Fitting a helical minibinder to an Aha1-like domain

The surface this binder covers has an aromatic patch on the target's beta strands, bordered by loops and by a helical stretch rich in alanine, serine and glycine, with several acidic residues around the edge. The target is an Activator of Hsp90 ATPase homologue 1/2-like C-terminal domain-containing protein.

Target sequence: MTNALDLTAPVDTLAMEFTREFDAPVEALFRAHADPELVKQWLGPHGLEMEISEWNFTSHGGYRYTHSNDQGTFGFNGTFHTVRDNEFIVQTFEFEGAPDMVNIEYMWFEDLGNGRSRLRGRSICPNTEARDALLSSGMEGGMTEGYEKLDELLKNL

Starting binder, 65 residues: RVSEEEMRRLFREALREVRRNRDNSSYYGDKWLLFLAFYYLYRKHGGDDISEFFRLFNEVIEELR

Predicted starting complex, target first:
Amino acid sequence: MTNALDLTAPVDTLAMEFTREFDAPVEALFRAHADPELVKQWLGPHGLEMEISEWNFTSHGGYRYTHSNDQGTFGFNGTFHTVRDNEFIVQTFEFEGAPDMVNIEYMWFEDLGNGRSRLRGRSICPNTEARDALLSSGMEGGMTEGYEKLDELLKNL
Amino acid sequence: RVSEEEMRRLFREALREVRRNRDNSSYYGDKWLLFLAFYYLYRKHGGDDISEFFRLFNEVIEELR
């Protein structure tokens, strides 16, 4: 199995960068990011419930969702600056508990042929302290769990 | 703004709630929720130094064993 998440935080940048390959066509991978009914099935670690209150998946659209369990409910919002079907998304991301700490996120959807695809991501944090805090939050492990759920979801599309 | 010691007390209170309800849940899901809750509490009580927050978070999270 070679579909492991590869996450790095290049020195002297505000960036976190990742890649993850999938055993699914790029169109299916993109659809799993576009359709809110699919997104709520895979986004985030195990054990969290996701509710989506806004999902306008188009250039200049916006989104809002919550992650919750019996310990609390935490809101997130952003905008989709650019949406190019099956190719590319630029969006913002804000945790509502830390207002104005906005990340800019780039996602490239790449066709690898033979029913396989790759997601490449870059998240630009507002400062290095915010980036380091996110790295310490268990984010990489949570992303790993989410992409494992996405693997299973993609098998059934 | 509350003191650093009061902040640790608030974090420990939140940690105790998570540990009391912890069952078959994902380690990373729990850690993510703690991070979000602690950061919310930190900002809510006047914290504005992410490096300080990071240190406090790690100090308290080491109690998760």

The binder's second helix supplies most of the interface, lying across target residues F74, F76 and F95 and reaching A133, L134 and S137. Its first helix touches target Q71, and its third meets the target helix between E129 and S136. The structures and binding effects described here, however plausible, are computed predictions and have not been measured. Each design is built on and compared with the template, meaning the best design so far.

For K31->Q, the predicted change in binding is a decrease. K31, on the binder's second helix, lies against target S137 and G138. Glutamine is shorter and uncharged, so reach or charge may matter, but the variant has no reliable pose in which to check.

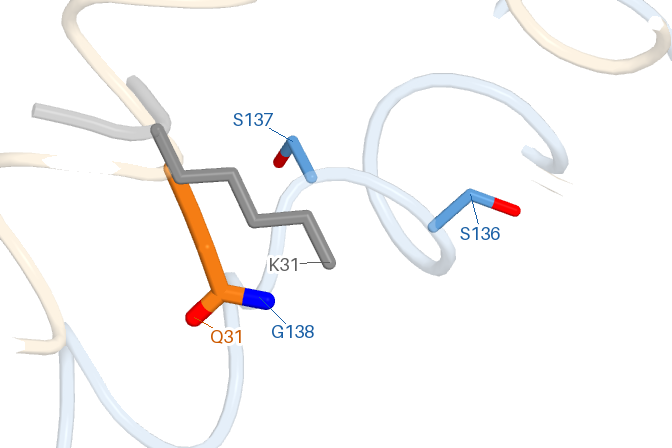
K31->Q beside target S136, S137 and G138, with the old side chain in gray, the new one in orange and target residues in blue. Each close-up shows one of several predicted models, with close polar atoms joined by dashes; the description keeps to bonds found in a majority of the models.

Carrying V18->A + L36->E, the binder is expected to attach less firmly. V18, on the first helix, touches target Q71 and hydrogen bonds to it through the backbone, while L36 sits among target F74, F76 and F95. The variant cannot be placed with confidence. Burying a carboxylate among phenylalanines is probably costly, though the two substitutions are not tested separately.

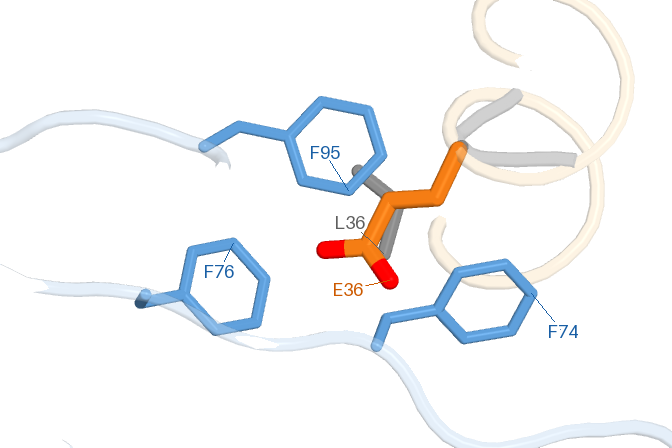
L36->E laid onto the template's pose, with target F74, F76 and F95.

The binder with N58->K is predicted to underperform the template. N58, on the third helix, only grazes target S136, and the lysine version has no dependable pose. So marginal a contact does not explain the loss.

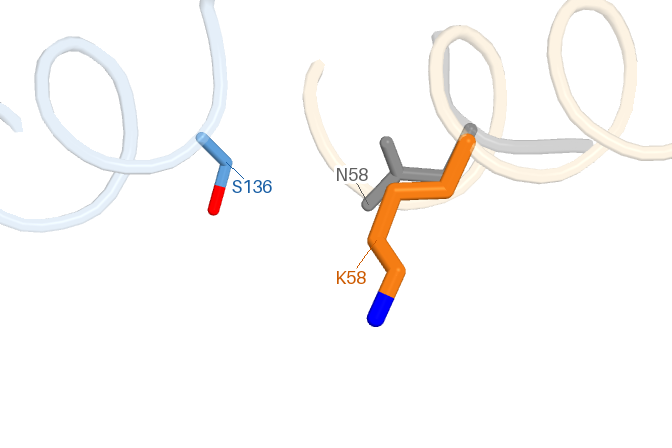
N58->K next to target S136.

Y28->R brings a predicted loss of affinity. The tyrosine, early in the second helix, rests on target G141 and E145. Arginine might seem a natural partner for that glutamate, but no convincing complex emerges. A nearby opposite charge does not guarantee a useful salt bridge.

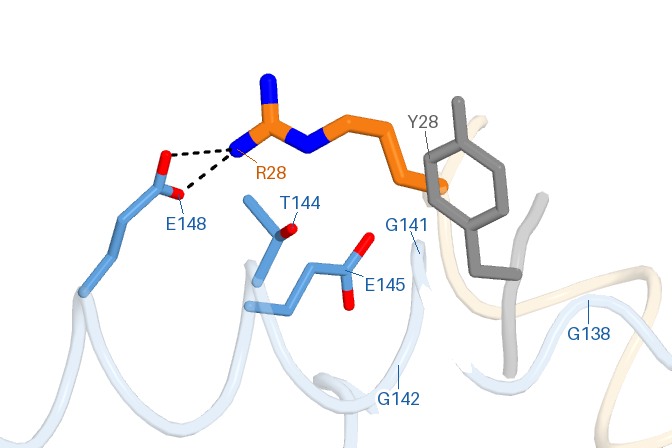
Y28->R with target G141, G142, E145 and E148.

When S26->W + I50->M is modeled, the complex is destabilized. S26, in a binder loop, touches target H46 and hydrogen bonds to E145. I50, on the third helix, fits against target E129, A130 and A133. Tryptophan lacks serine's small hydroxyl and methionine is more flexible than isoleucine, so with the new pose uncertain, either could be responsible.

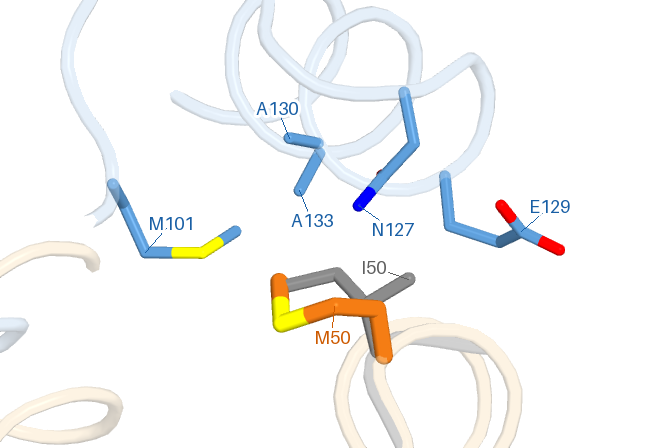
I50->M laid onto the template's pose, near target E129, A130 and A133.

Computed binding decreases with K31->N. Asparagine is shorter still than glutamine, and again the binder's placement is unresolved. Neither amide appears to replace what lysine offers along target S137 and G138.

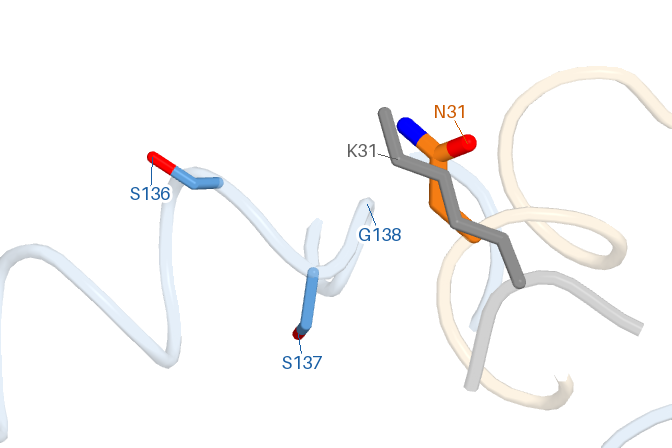
K31->N beside target S136, S137 and G138.

With Y28->K, the binder is expected to hold the target less firmly. The ring that lay on target G141 and E145 becomes a flexible cation, and no trustworthy pose results. Together with the arginine design, this suggests that a long, positive side chain suits the position poorly. The starting design remains the template.

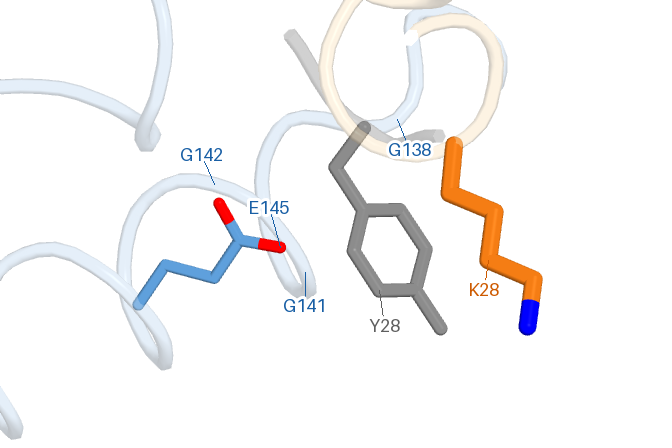
Y28->K laid onto the template's pose, with target G138, G141, G142 and E145.

The design with L33->V + F54->H is predicted to outbind the template. On the second helix, valine keeps leucine's contacts with target L48 and F74 and trades N69 for Q71. On the third, phenylalanine leaned only on target S136, whereas histidine meets D132, A133 and S136 and hydrogen bonds to that serine. Elsewhere, binder W32 gains target M139 and binder Y40 bonds to the backbone of target G97, while binder S26 and Y28 lose their packing against H46 and E145, respectively.

A polar ring plausibly suits an aspartate and a serine better than a phenyl does, and the smaller valine may let its helix settle differently. Neither can take the credit alone, and both go forward in the new template.

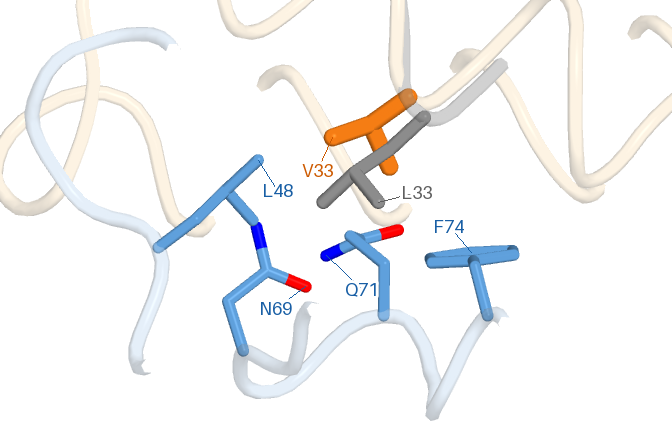
L33->V among target L48, N69, Q71 and F74.

W32->Y gives a large predicted loss of affinity. From the second helix, the tryptophan spans target P45, F76, L134, S137 and M139, and its backbone hydrogen bonds to that of S137. The tyrosine variant finds no reliable pose. Its single ring is probably too small to bridge loop, strand and helix as the indole does.

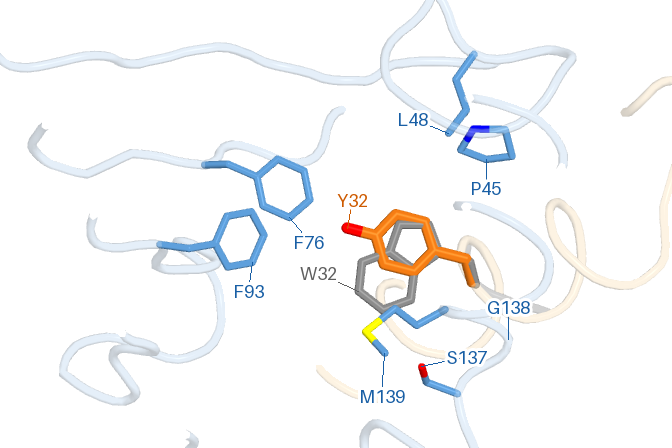
W32->Y laid onto the template's pose, amid target P45, F76, S137 and M139.

Modeling F35->R strongly destabilizes the complex. F35, also on the second helix, covers target A133 and S137, small residues that let a flat ring come close. Arginine would put a charge there with no obvious partner, a likely cause, although its own position cannot be pinned down.

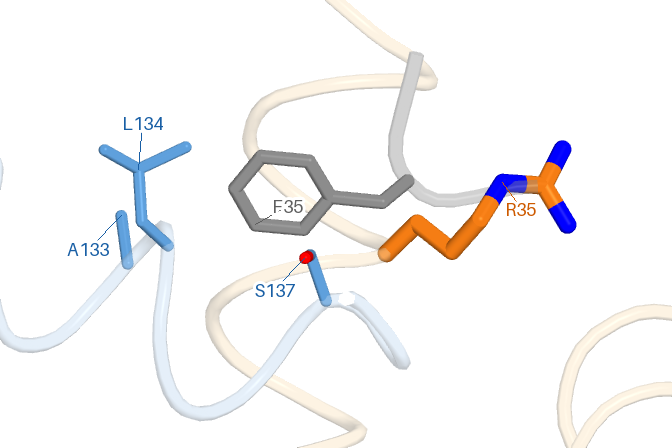
F35->R facing target A133, L134 and S137.

For Y28->E, the predicted change in binding is a large increase. In this template the tyrosine rests only on target G141, and glutamate does the same. Binder W32 adds a contact with target G138, while binder K31 and Y40 lose hydrogen bonds to the target backbone at S136 and G97.

These small shifts do not explain so large a gain. Nor does simple charge pairing, since the nearby target E145 is also negative. E28 joins V33 and H54 in the template.

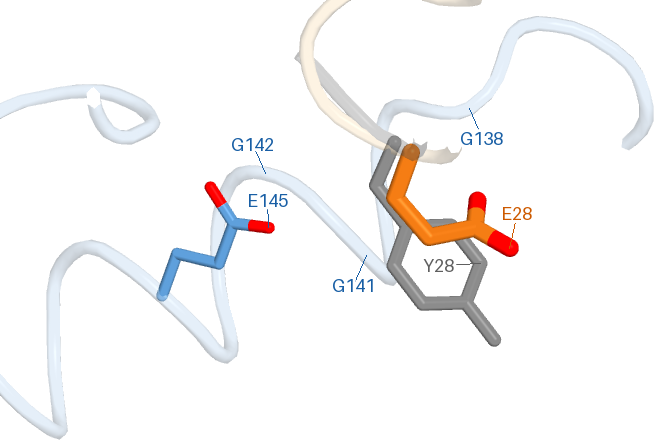
Y28->E near target G138, G141, G142 and E145.

Carrying G29->A, the binder is predicted to attach less firmly. Both residues merely brush target P45 and E145 from the second helix. Binder K31 regains its bond to the backbone of target S136, but binder H54 and F57 stop packing against S136 and S137. The added methyl may nudge the binder enough to loosen its third helix.

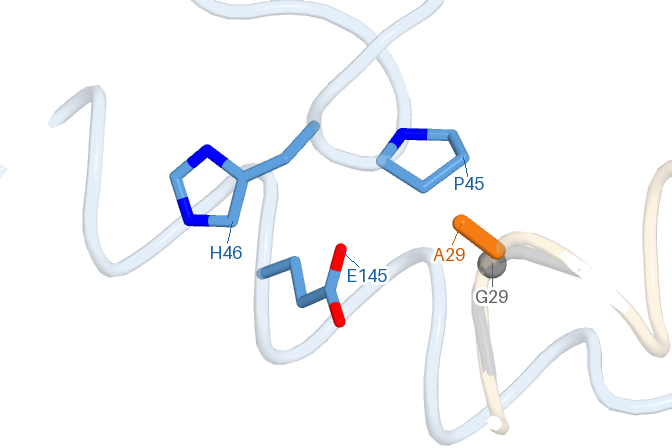
G29->A beside target P45, H46 and E145.

The binder with Y40->N falls short of the template in predicted binding. The tyrosine reaches from the second helix to target F74, F95 and G97, which asparagine only skims. Binder F35 and F57 also lose target L134 and S137. New hydrogen bonds from K31 and W32 to the target backbone apparently cannot make up for uncovering part of the aromatic patch.

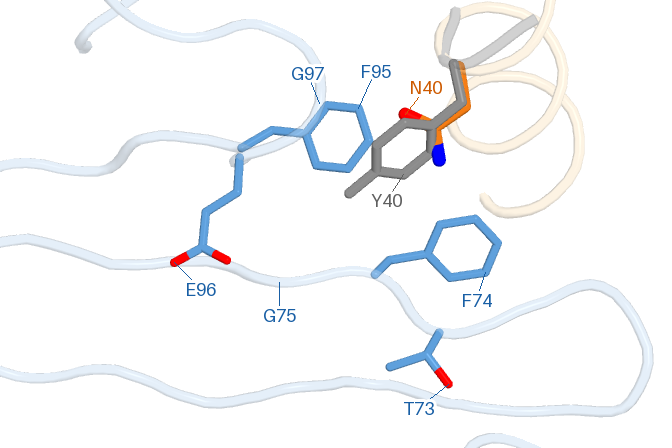
Y40->N over target F74, F95 and G97.

V33->I leads to a computed loss of affinity. Isoleucine keeps target L48 and F74 but drops Q71, and binder F35 loses target L134, even as K31 and W32 gain bonds to the target backbone. Position 33 may favor a compact side chain, which would fit the earlier gain when valine replaced leucine as one of a pair.

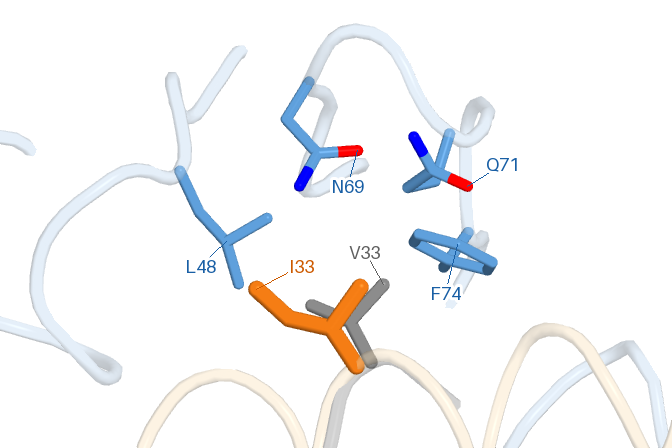
V33->I among target L48, N69, Q71 and F74.

When S26->I + H54->I is modeled, the complex is less stable. I26 has no lasting contact with the target, where serine bonded to E145. I54 still touches target A133 and S136 but gives up D132 and the hydrogen bond to S136. Binder G29, K31 and Y40 gain hydrogen bonds, while W32, V33 and F35 each lose some packing. Both sites plausibly prefer polar side chains, though their effects cannot be separated.

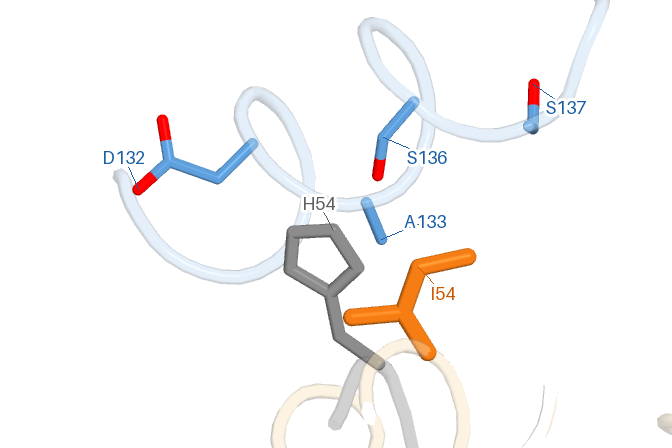
H54->I against target D132, A133, S136 and S137.

Predicted binding decreases sharply with I50->L. Leucine retains target E129 and A133 and adds A130, and new hydrogen bonds appear, including one from binder S51 to target E129. Farther away, however, binder V33 loses target F74 and binder F35 loses target L134. The local contacts do not account for the drop. Isoleucine's branching near the backbone, which leucine and the earlier methionine both lack, may help seat the binder as a whole.

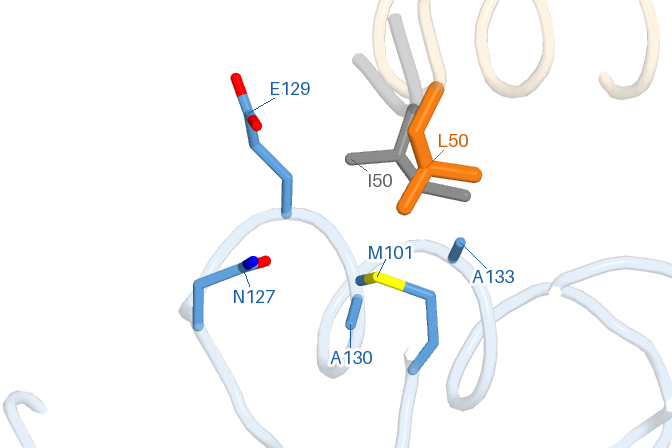
I50->L near target N127, E129, A130 and A133.

With N21->E + A37->V, the binder is expected to grip less firmly. N21, on the first helix, hardly reaches target D70 and Q71, and glutamate there brings a like charge close to D70. On the second helix, valine adds target Q71 to alanine's contact with F74. Binder R22 gains a salt bridge to target E145 and a bond to the backbone of H46, but binder V18, E28 and W32 lose Q71, G141 and L134, respectively. Repulsion, crowding or both could be at work.

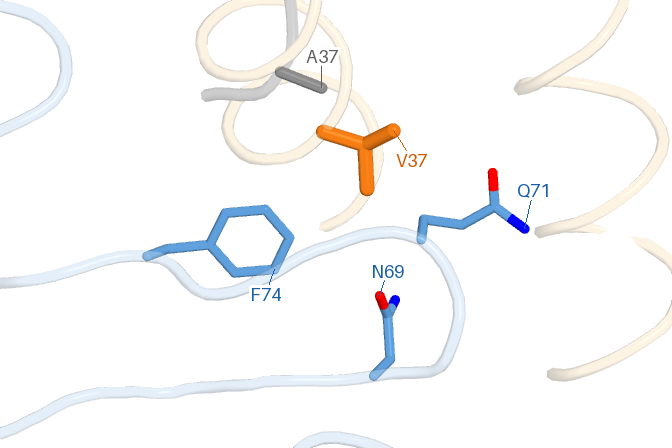
A37->V beside target N69, Q71 and F74.

The design with K31->Q, now made on the template carrying E28, V33 and H54, is predicted to underperform it. Glutamine keeps lysine's contacts with target S137 and G138 and bonds to the backbone of S136. Binder R22 and N58 gain polar contacts too, yet F35, H54 and F57 lose packing on target L134, S136 and S137. Once more, added polar contacts seem a poor exchange for close fit along this target helix.

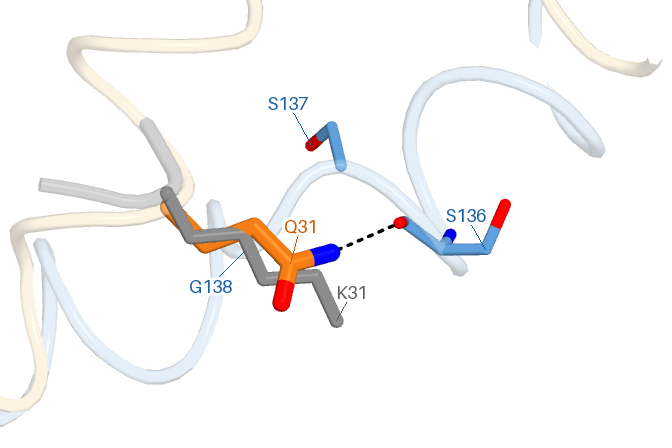
K31->Q with target S136, S137 and G138.

The best design overall is the starting binder with Y28->E + L33->V + F54->H. It is predicted to bind far better than the start, and its interface is modeled with confidence.

Final sequence: RVSEEEMRRLFREALREVRRNRDNSSYEGDKWVLFLAFYYLYRKHGGDDISEFHRLFNEVIEELR

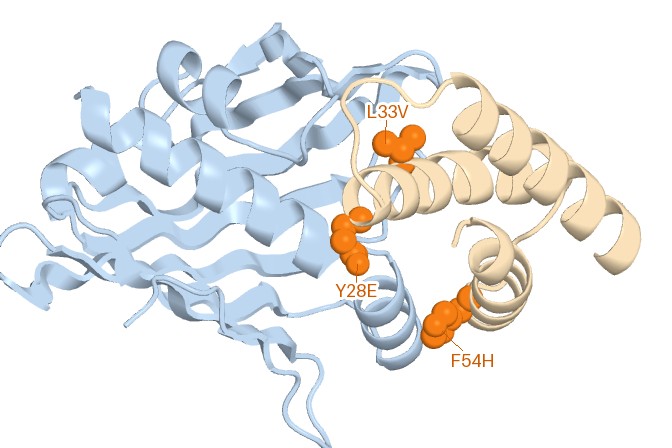
The whole final complex, with the target in pale blue, the binder in pale orange and side chains that differ from the start as orange spheres.

For this target, the predictions favor a hydrophobic face on the binder's second helix. That means tryptophan at 32 to span the site, phenylalanine at 35 against the target helix, and L36 and Y40 over the target's phenylalanines, accompanied by Y39, which is never varied. Compact residues appear to suit 33 and 37, where the best design has valine and alanine, and glycine is preferred to alanine at 29. Around this core, the predictions favor glutamate at 28, lysine at 31 and isoleucine at 50. Serine at 26 and histidine at 54 supply hydrogen bonds to target E145 and S136, though the evidence for them comes from paired substitutions.

The same predictions argue against charges in the hydrophobic face, smaller side chains at 32 or 40, amides at 31, positive residues at 28, lysine at 58 and possibly an acid beside target D70. Even a swap as mild as isoleucine to leucine at 50 can be costly. Extra hydrogen bonds repeatedly turn up in designs with weaker predicted binding, so preserving the packing against target F74 and the helix from A133 to S137 looks the better priority.